The target was a DUF2294 domain-containing protein from Eubacteriales.

Target sequence: MQIGEFKQEIIRVNNKVNIEVFGQGLKSQRVEIFQDKILIIAHNNRVKMLSMVERTDNITSKIMDIALIMEFKDRFITAMEEHLGIKVLTHLKDYDPKSEISASVSILEKPVEELLPTIIVKK

Starting nanobody: QVQLVESGGGLVQAGGSLRLSCAASRRVRILLFDAWFRQAPGKEREFVAKIYPLLNLTTYGDSVKGRFTISRDNAEYLVYLQMDSLKPEDTAVYYCAAGSLNIGLGEYKLTEYWGQGTQVTVSS

Backbone model:
């Protein structure tokens, strides 16, 4: 698999997981690869219900935000293995609701260049 | 469906201790918190204690701070309320509760599960 094809498959996985967790697709994504790390910068429209809950400044509201991010991480790691056969050691994610930007770093077990020859898109 | 069942209630003398347990019939998906509430006859339900497992954060009602301790056994799906230095004012039906995050298409909500309660009576 070529690096450009690999980036497109990552974009598909990330968008699919975003739909599953937040009910909507990402407006845009940019994928950068640094050896064993995948950086994703994306625009993600803020979920209206989440915005309303945040206004209460409630501990439960903040715990719900943490739970949503953790659910995203688990699904993303699973989807990378199921779709691309790639083991993701961790997925570190943050979201800024004011700019509607999300950022993530996925750490892999080895450099992407060592993985590319073995990747088969599972569908 | 998750069912919560309280146990450990009973009659105890003022100054005594009691330990309540809450068992879940199955694992709660995306668990946000476990909590204890109480209701004395003719009064509104009152918050007692809450635990947020994700952060190991506990919070307590003012009337029970320093006397009550909430804890959780994750392996057994058990939640405890250790009640020390009991007062007649602590007499109530004690309810356990759990909060779950349910995720749908573009929607998410807090779903609450409640037990049927266990009576605690503190005599003078």
């Amino acid at each position: 698999m070529q690096i450009g094809e690999f980036k497109q498959e990552i974009i598909r996985v990330n968008n699919k997981v975003n739909i599953e967790v937040f009910g909507q697709g990402l407006k845009s994504q940019r994928v950068e690869i640094f050896q064993d790390k995948i950086l994703i910068i994306a625009h993600n429209n803020r979920v209206k219900m989440l915005s309303m809950v945040e206004r209460t400044d409630n501990i439960t509201s903040k715990i719900m935000d943490i739970a949503l991010i953790m659910e995203f991480k688990d699904r993303f790691i699973t989807a990378m293995e199921e779709h691309l056969g790639i083991k993701v050691l961790t997925h570190l994610k943050d979201y800024d609701p004011k700019s509607e930007i999300s950022a993530s770093v996925s750490i892999l077990e080895k450099p992407v260049e060592e993985l590319l020859p073995t990747i088969i898109v599972k569908k | 469906q998750v069912q919560l069942v309280e146990s450990g209630g009973g009659l105890v003398q003022a100054g005594g201790s009691l330990r309540l347990s809450c068992a879940a019939s199955r694992r709660v998906r995306i668990l946000l918190f476990d909590a204890w509430f109480r209701q004395a006859p003719g009064k509104e339900r009152e918050f007692v204690a809450k635990i947020y497992p994700l952060l190991n954060l506990t919070t307590y009602g003012d009337s029970v701070k320093g006397r009550f301790t909430i804890s959780r056994d994750n392996a057994e799906y058990l939640v405890y309320l250790q009640m020390d230095s009991l007062k007649p004012e602590d007499t109530a039906v004690y309810y356990c509760a759990a909060g779950s995050l349910n995720i749908g298409l573009g929607e998410y909500k807090l779903t609450e599960y409640w037990g049927q309660g266990t009576q605690v009576t503190v005599s003078s």

Every structure and binding outcome here came from computed predictions of the interface, not from measurement.

With p.Leu32Ile + p.Leu54Ile, the nanobody was predicted to bind more tightly. In CDR1, Ile32 kept leucine's contacts with target Ile63 and Met64, while in CDR2, Ile54 added target Ile63 to Ala67 and Met70. Binder Leu110 reached target Met64, though Leu55 lost target Ile66 and Tyr108 lost target Leu50. Branching nearer the backbone may have suited this hydrophobic helix at either position. This mutant became the current lead.

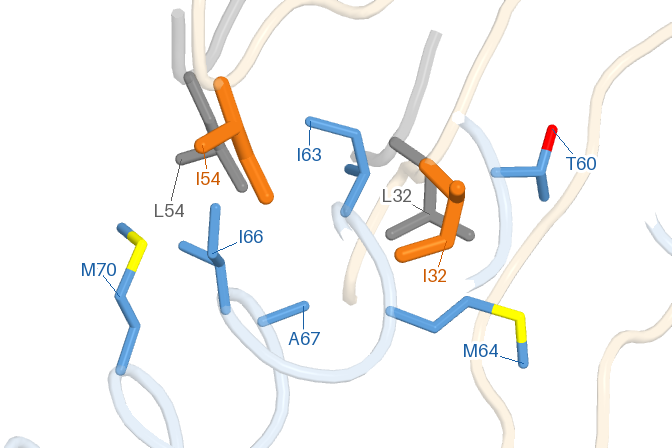
Mutations p.Leu32Ile + p.Leu54Ile beside target Ile63, Met64, Ala67 and Met70, with old side chains gray, new ones orange and target residues blue. Only one of the repeated predictions is pictured each time, with dashes for its possible hydrogen bonds; only those that persist from model to model count as bonds in the text.

The p.Ile32Val + p.Leu101Met + p.Ile103Thr + p.Glu107Asp mutant looked, frankly, like a big step backward in the model. Val32 kept its partners, but in CDR3, Met101 traded target Ala67 for Met64, Thr103 exchanged contact with target Glu71 for a hydrogen bond to Arg75, and Asp107 lost target Leu50. Binder Ile54 also left target Ile63. Shorter side chains plausibly loosened the fit.

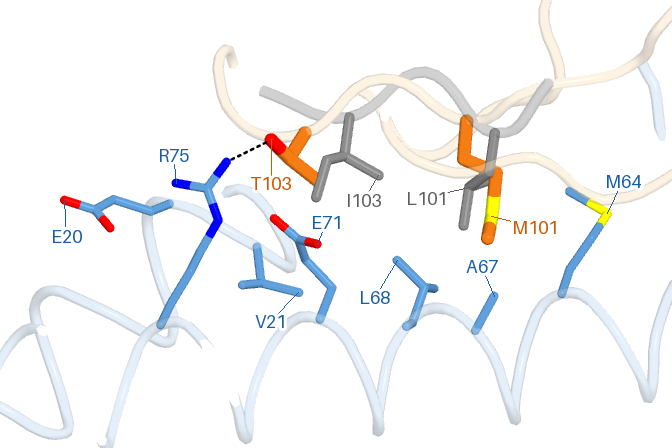
Mutations p.Leu101Met + p.Ile103Thr near target Val21, Leu68, Glu71 and Arg75.

What p.Glu107Arg + p.Leu110Phe did to predicted binding, relative to the current lead, was reduce it sharply. In CDR3, Glu107 had rested on target Leu50 and Leu110 on target Met64. The mutant could not be placed reliably, so the charge reversal and the bulkier ring both remained suspects.

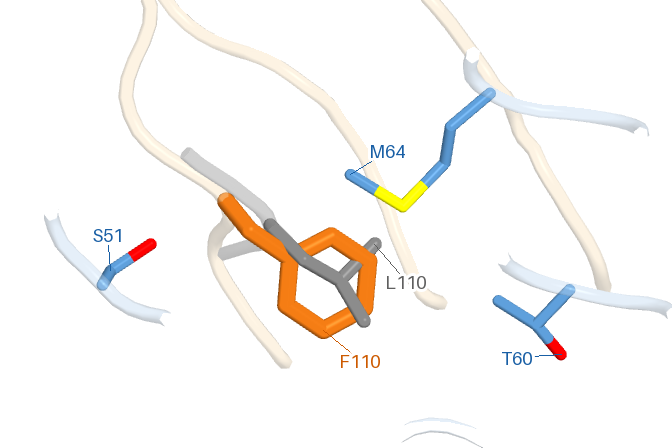
Mutation p.Leu110Phe overlaid on the lead's pose, near target Thr60 and Met64.

When p.Tyr52His + p.Ile54Val + p.Leu101Val + p.Leu110Ile was applied, modelled binding weakened greatly. Tyr52 in CDR2 had hydrogen-bonded to target Asp57 and Thr60 while leaning on Ile59 and Ile63, and the other three had covered the target helix between Ile63 and Met70. The new contacts were uncertain, but trimming so much hydrophobic surface was a likely cost.

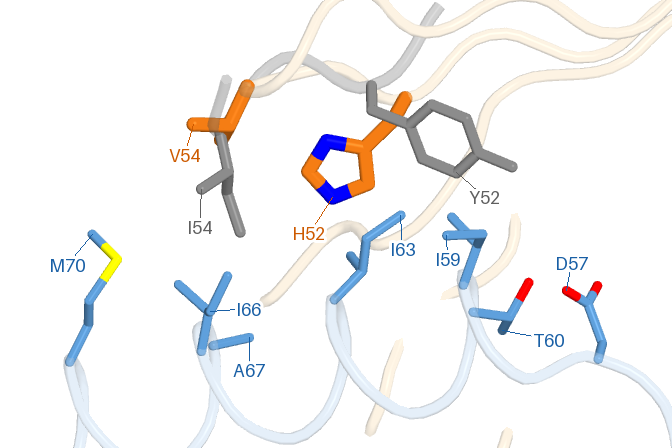
Mutations p.Tyr52His + p.Ile54Val with target Asp57, Thr60, Ile63 and Ala67.

Against the target, p.Phe33Tyr + p.Tyr52Met + p.Leu55Val + p.Tyr108Ile made for a far worse predicted binder. Binder Phe33 had touched target Thr60, Leu55 target Ile63, and Tyr108 target Val47, Met49 and Leu68. No dependable complex emerged. Losing the ring and hydroxyl of Tyr52 was one possible cause among several.

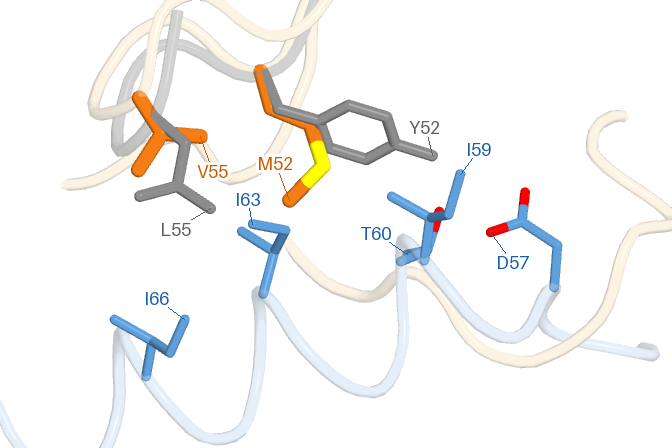
Mutations p.Tyr52Met + p.Leu55Val overlaid on the lead's pose, beside target Thr60, Ile63 and Ile66.

With p.Ile30Asn + p.Tyr52Trp, the nanobody was expected to bind far less tightly. Ile30 in CDR1 had lain against target Glu71. Asparagine made that position polar, and tryptophan removed the hydroxyl that had served target Asp57 and Thr60, but the model was too uncertain to show which mattered.

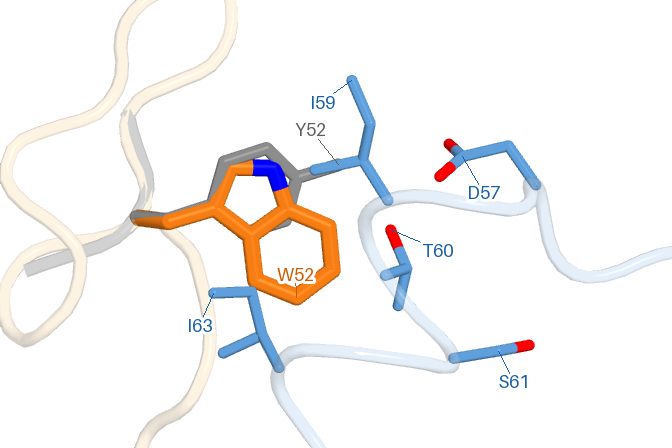
Mutation p.Tyr52Trp set onto the lead's pose, among target Asp57, Ile59, Thr60 and Ile63.

The p.Phe33Tyr + p.Gly99Leu + p.Glu107Lys + p.Tyr108Thr mutant looked like an improvement in the prediction. Tyr33 stayed on target Thr60, Leu99 grazed it where glycine had made no stable contact, and Lys107 left target Leu50 to brush Gly23. Thr108 gave up tyrosine's hydrophobic contacts and hydrogen-bonded to the target backbone at Val21 and Gly23. Binder Gly104 gained a main-chain hydrogen bond with target Glu20, Leu101 reached target Met64 and Leu110 target Met49, while Ile54 lost target Met70. Fastening CDR3 to exposed backbone probably helped, though no single mutation could be credited. All four were carried forward.

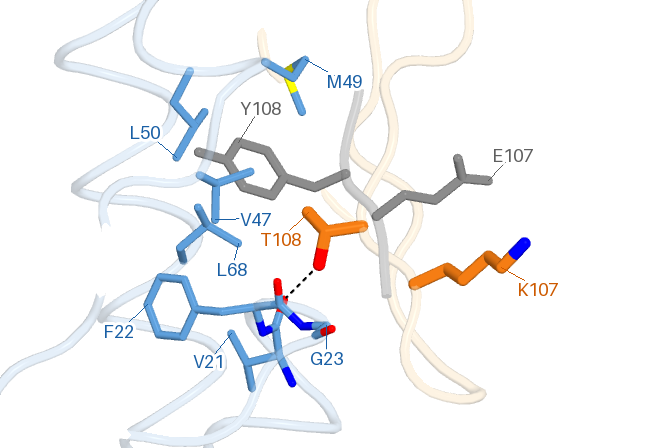
Mutations p.Glu107Lys + p.Tyr108Thr near target Val21, Phe22, Gly23, Met49 and Leu50.

What p.Leu101Glu did to computed binding was cut it severely. Leu101 had nestled against target Met64 and Leu68, and the mutant found no convincing position. This lone change suggested that the greasy patch tolerated a carboxylate poorly, presumably because burying a charge strips it of water.

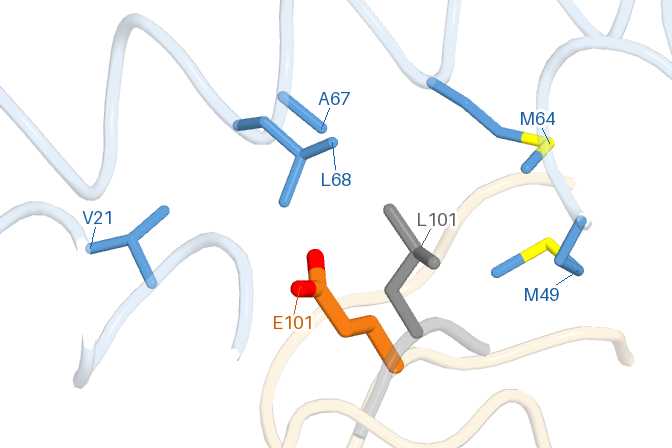
Mutation p.Leu101Glu overlaid on the lead's pose, facing target Met64 and Leu68.

When p.Ile30Ser + p.Leu55Ile was introduced, the predicted hold on the target weakened drastically. Ile30 had met target Glu71 and Leu55 target Ile63, and their replacements could not be located with confidence. A polar residue at binder position 30 was again suspect, but so was the altered branching at 55.

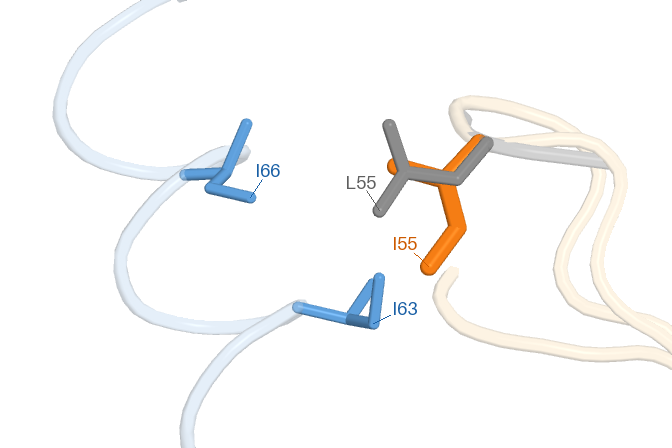
Mutation p.Leu55Ile set onto the lead's pose, beside target Ile63 and Ile66.

The pair p.Tyr33Leu + p.Tyr52Phe made for a much poorer binder in the model. Both tyrosines had touched target Thr60, with Tyr52 hydrogen-bonding to it. Without a trustworthy structure, the missing ring at 33 and the missing hydroxyl at 52 were both plausible explanations.

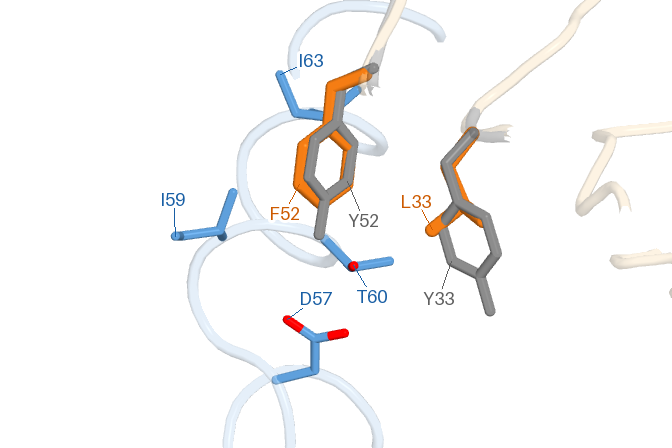
Mutations p.Tyr33Leu + p.Tyr52Phe overlaid on the lead's pose, near target Ile59, Thr60 and Ile63.

With p.Leu110Ala, the modelled nanobody appeared to bind more tightly. Leu110 had spanned target Met49 and Met64. Alanine kept only Met49, and binder Leu99 settled onto target Met64 instead, so the smaller side chain may have made room for it. This mutant became the current lead.

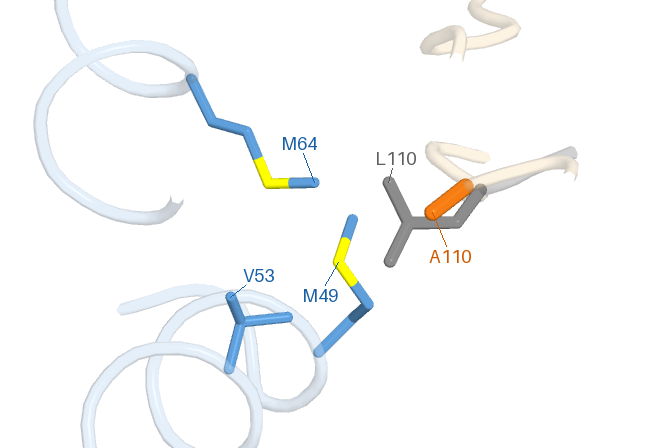
Mutation p.Leu110Ala with target Met49, Val53 and Met64.

Honestly, the p.Ile103His mutant looked like a major setback for predicted binding. Ile103 had fitted against target Val21 and Glu71. No reliable arrangement was found for histidine, whose flat, polar ring was probably a poor substitute for a branched hydrocarbon there.

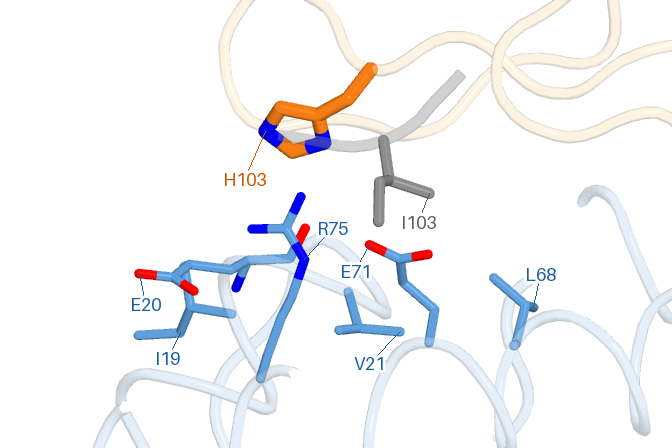
Mutation p.Ile103His set onto the lead's pose, near target Val21, Glu71 and Arg75.

What p.Ile32Met + p.Thr108Tyr did to expected binding was lower it steeply. Ile32 had sat on target Ile63 and Met64, while Thr108 had hydrogen-bonded to the target backbone from Val21 to Gly23 and touched Phe22 and Leu68. The new interface was unresolved. Tyrosine had served at 108 earlier, so perhaps it no longer fitted the remodelled CDR3, or perhaps methionine disturbed CDR1.

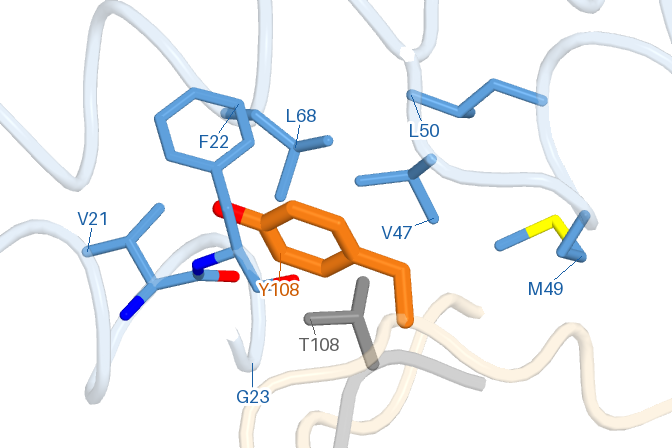
Mutation p.Thr108Tyr overlaid on the lead's pose, among target Val21, Phe22, Gly23 and Leu68.

When p.Ile103Val + p.Thr108Arg was applied, computed binding fell far below that of the current lead. Valine offered less surface to target Val21 and Glu71, and the long, charged arginine seemed unlikely to reproduce threonine's close backbone bonds. Both ideas stayed conjecture, as the mutant had no well-defined placement.

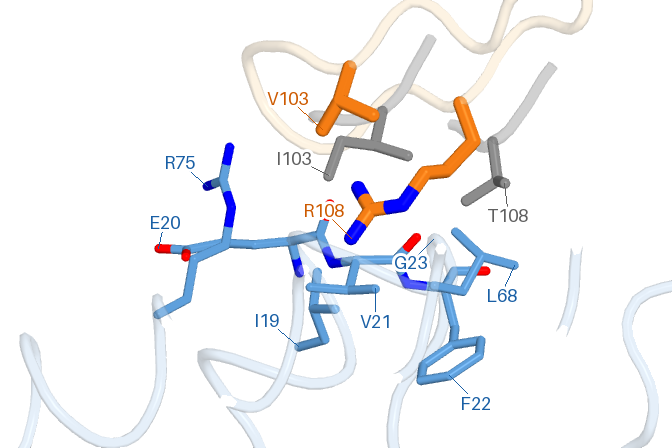
Mutations p.Ile103Val + p.Thr108Arg set onto the lead's pose, near target Val21, Phe22 and Gly23.

Against the target, p.Leu57Asn made for an essentially unchanged predicted binder. Leu57 in CDR2 had only skimmed target Ile59, and asparagine skimmed Ile59 and Ile63. Binder Leu55 regained target Ile66, while Thr108 lost its bond to target Gly23. The position seemed peripheral, and the mutation was not kept.

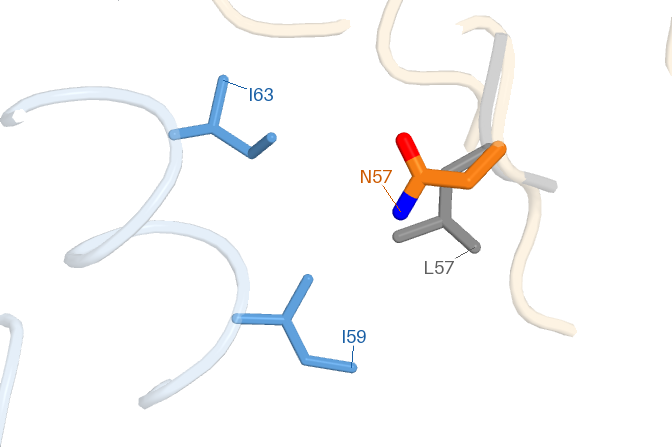
Mutation p.Leu57Asn beside target Ile59 and Ile63.

The best design therefore carried p.Leu32Ile + p.Phe33Tyr + p.Leu54Ile + p.Gly99Leu + p.Glu107Lys + p.Tyr108Thr + p.Leu110Ala. It had a confidently modelled interface and was predicted to bind far better than the starting nanobody.

Final sequence: QVQLVESGGGLVQAGGSLRLSCAASRRVRILIYDAWFRQAPGKEREFVAKIYPILNLTTYGDSVKGRFTISRDNAEYLVYLQMDSLKPEDTAVYYCAALSLNIGLGKTKATEYWGQGTQVTVSS

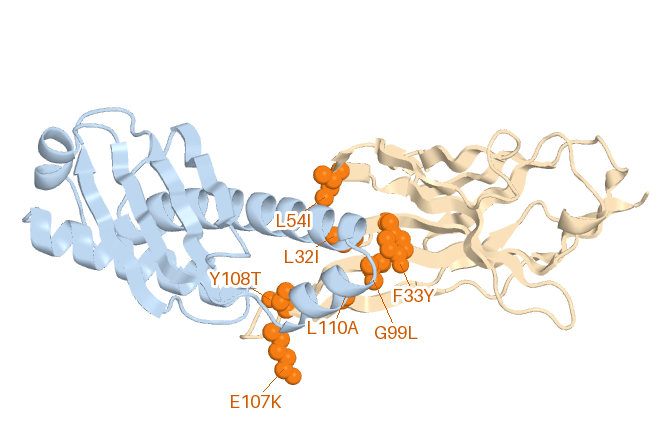
The whole final complex, with the target pale blue, the binder pale orange and side chains that differ from the start as orange spheres.

Overall, the predictions favored aliphatic side chains at binder positions 32, 54, 55, 99 and 101, covering target Ile63, Met64, Ala67 and Leu68. Binder Ile30 and Ile103 extended that cover to target Glu71, and Tyr33 to target Thr60. The favored design surrounded this core with polar anchors: the Tyr52 hydroxyl on target Thr60, Gly104 and a compact Thr108 on the target backbone from Glu20 to Gly23, and salt bridges from binder Arg29 and Lys50 to target Glu71 and Asp57, respectively. Alanine was preferred to leucine at binder position 110, while 57 tolerated a polar residue. The clearest things to avoid were glutamate at 101 and histidine at 103. Replacing Tyr52, making position 30 polar or enlarging Thr108 also looked unfavorable, though each was tested only alongside other mutations.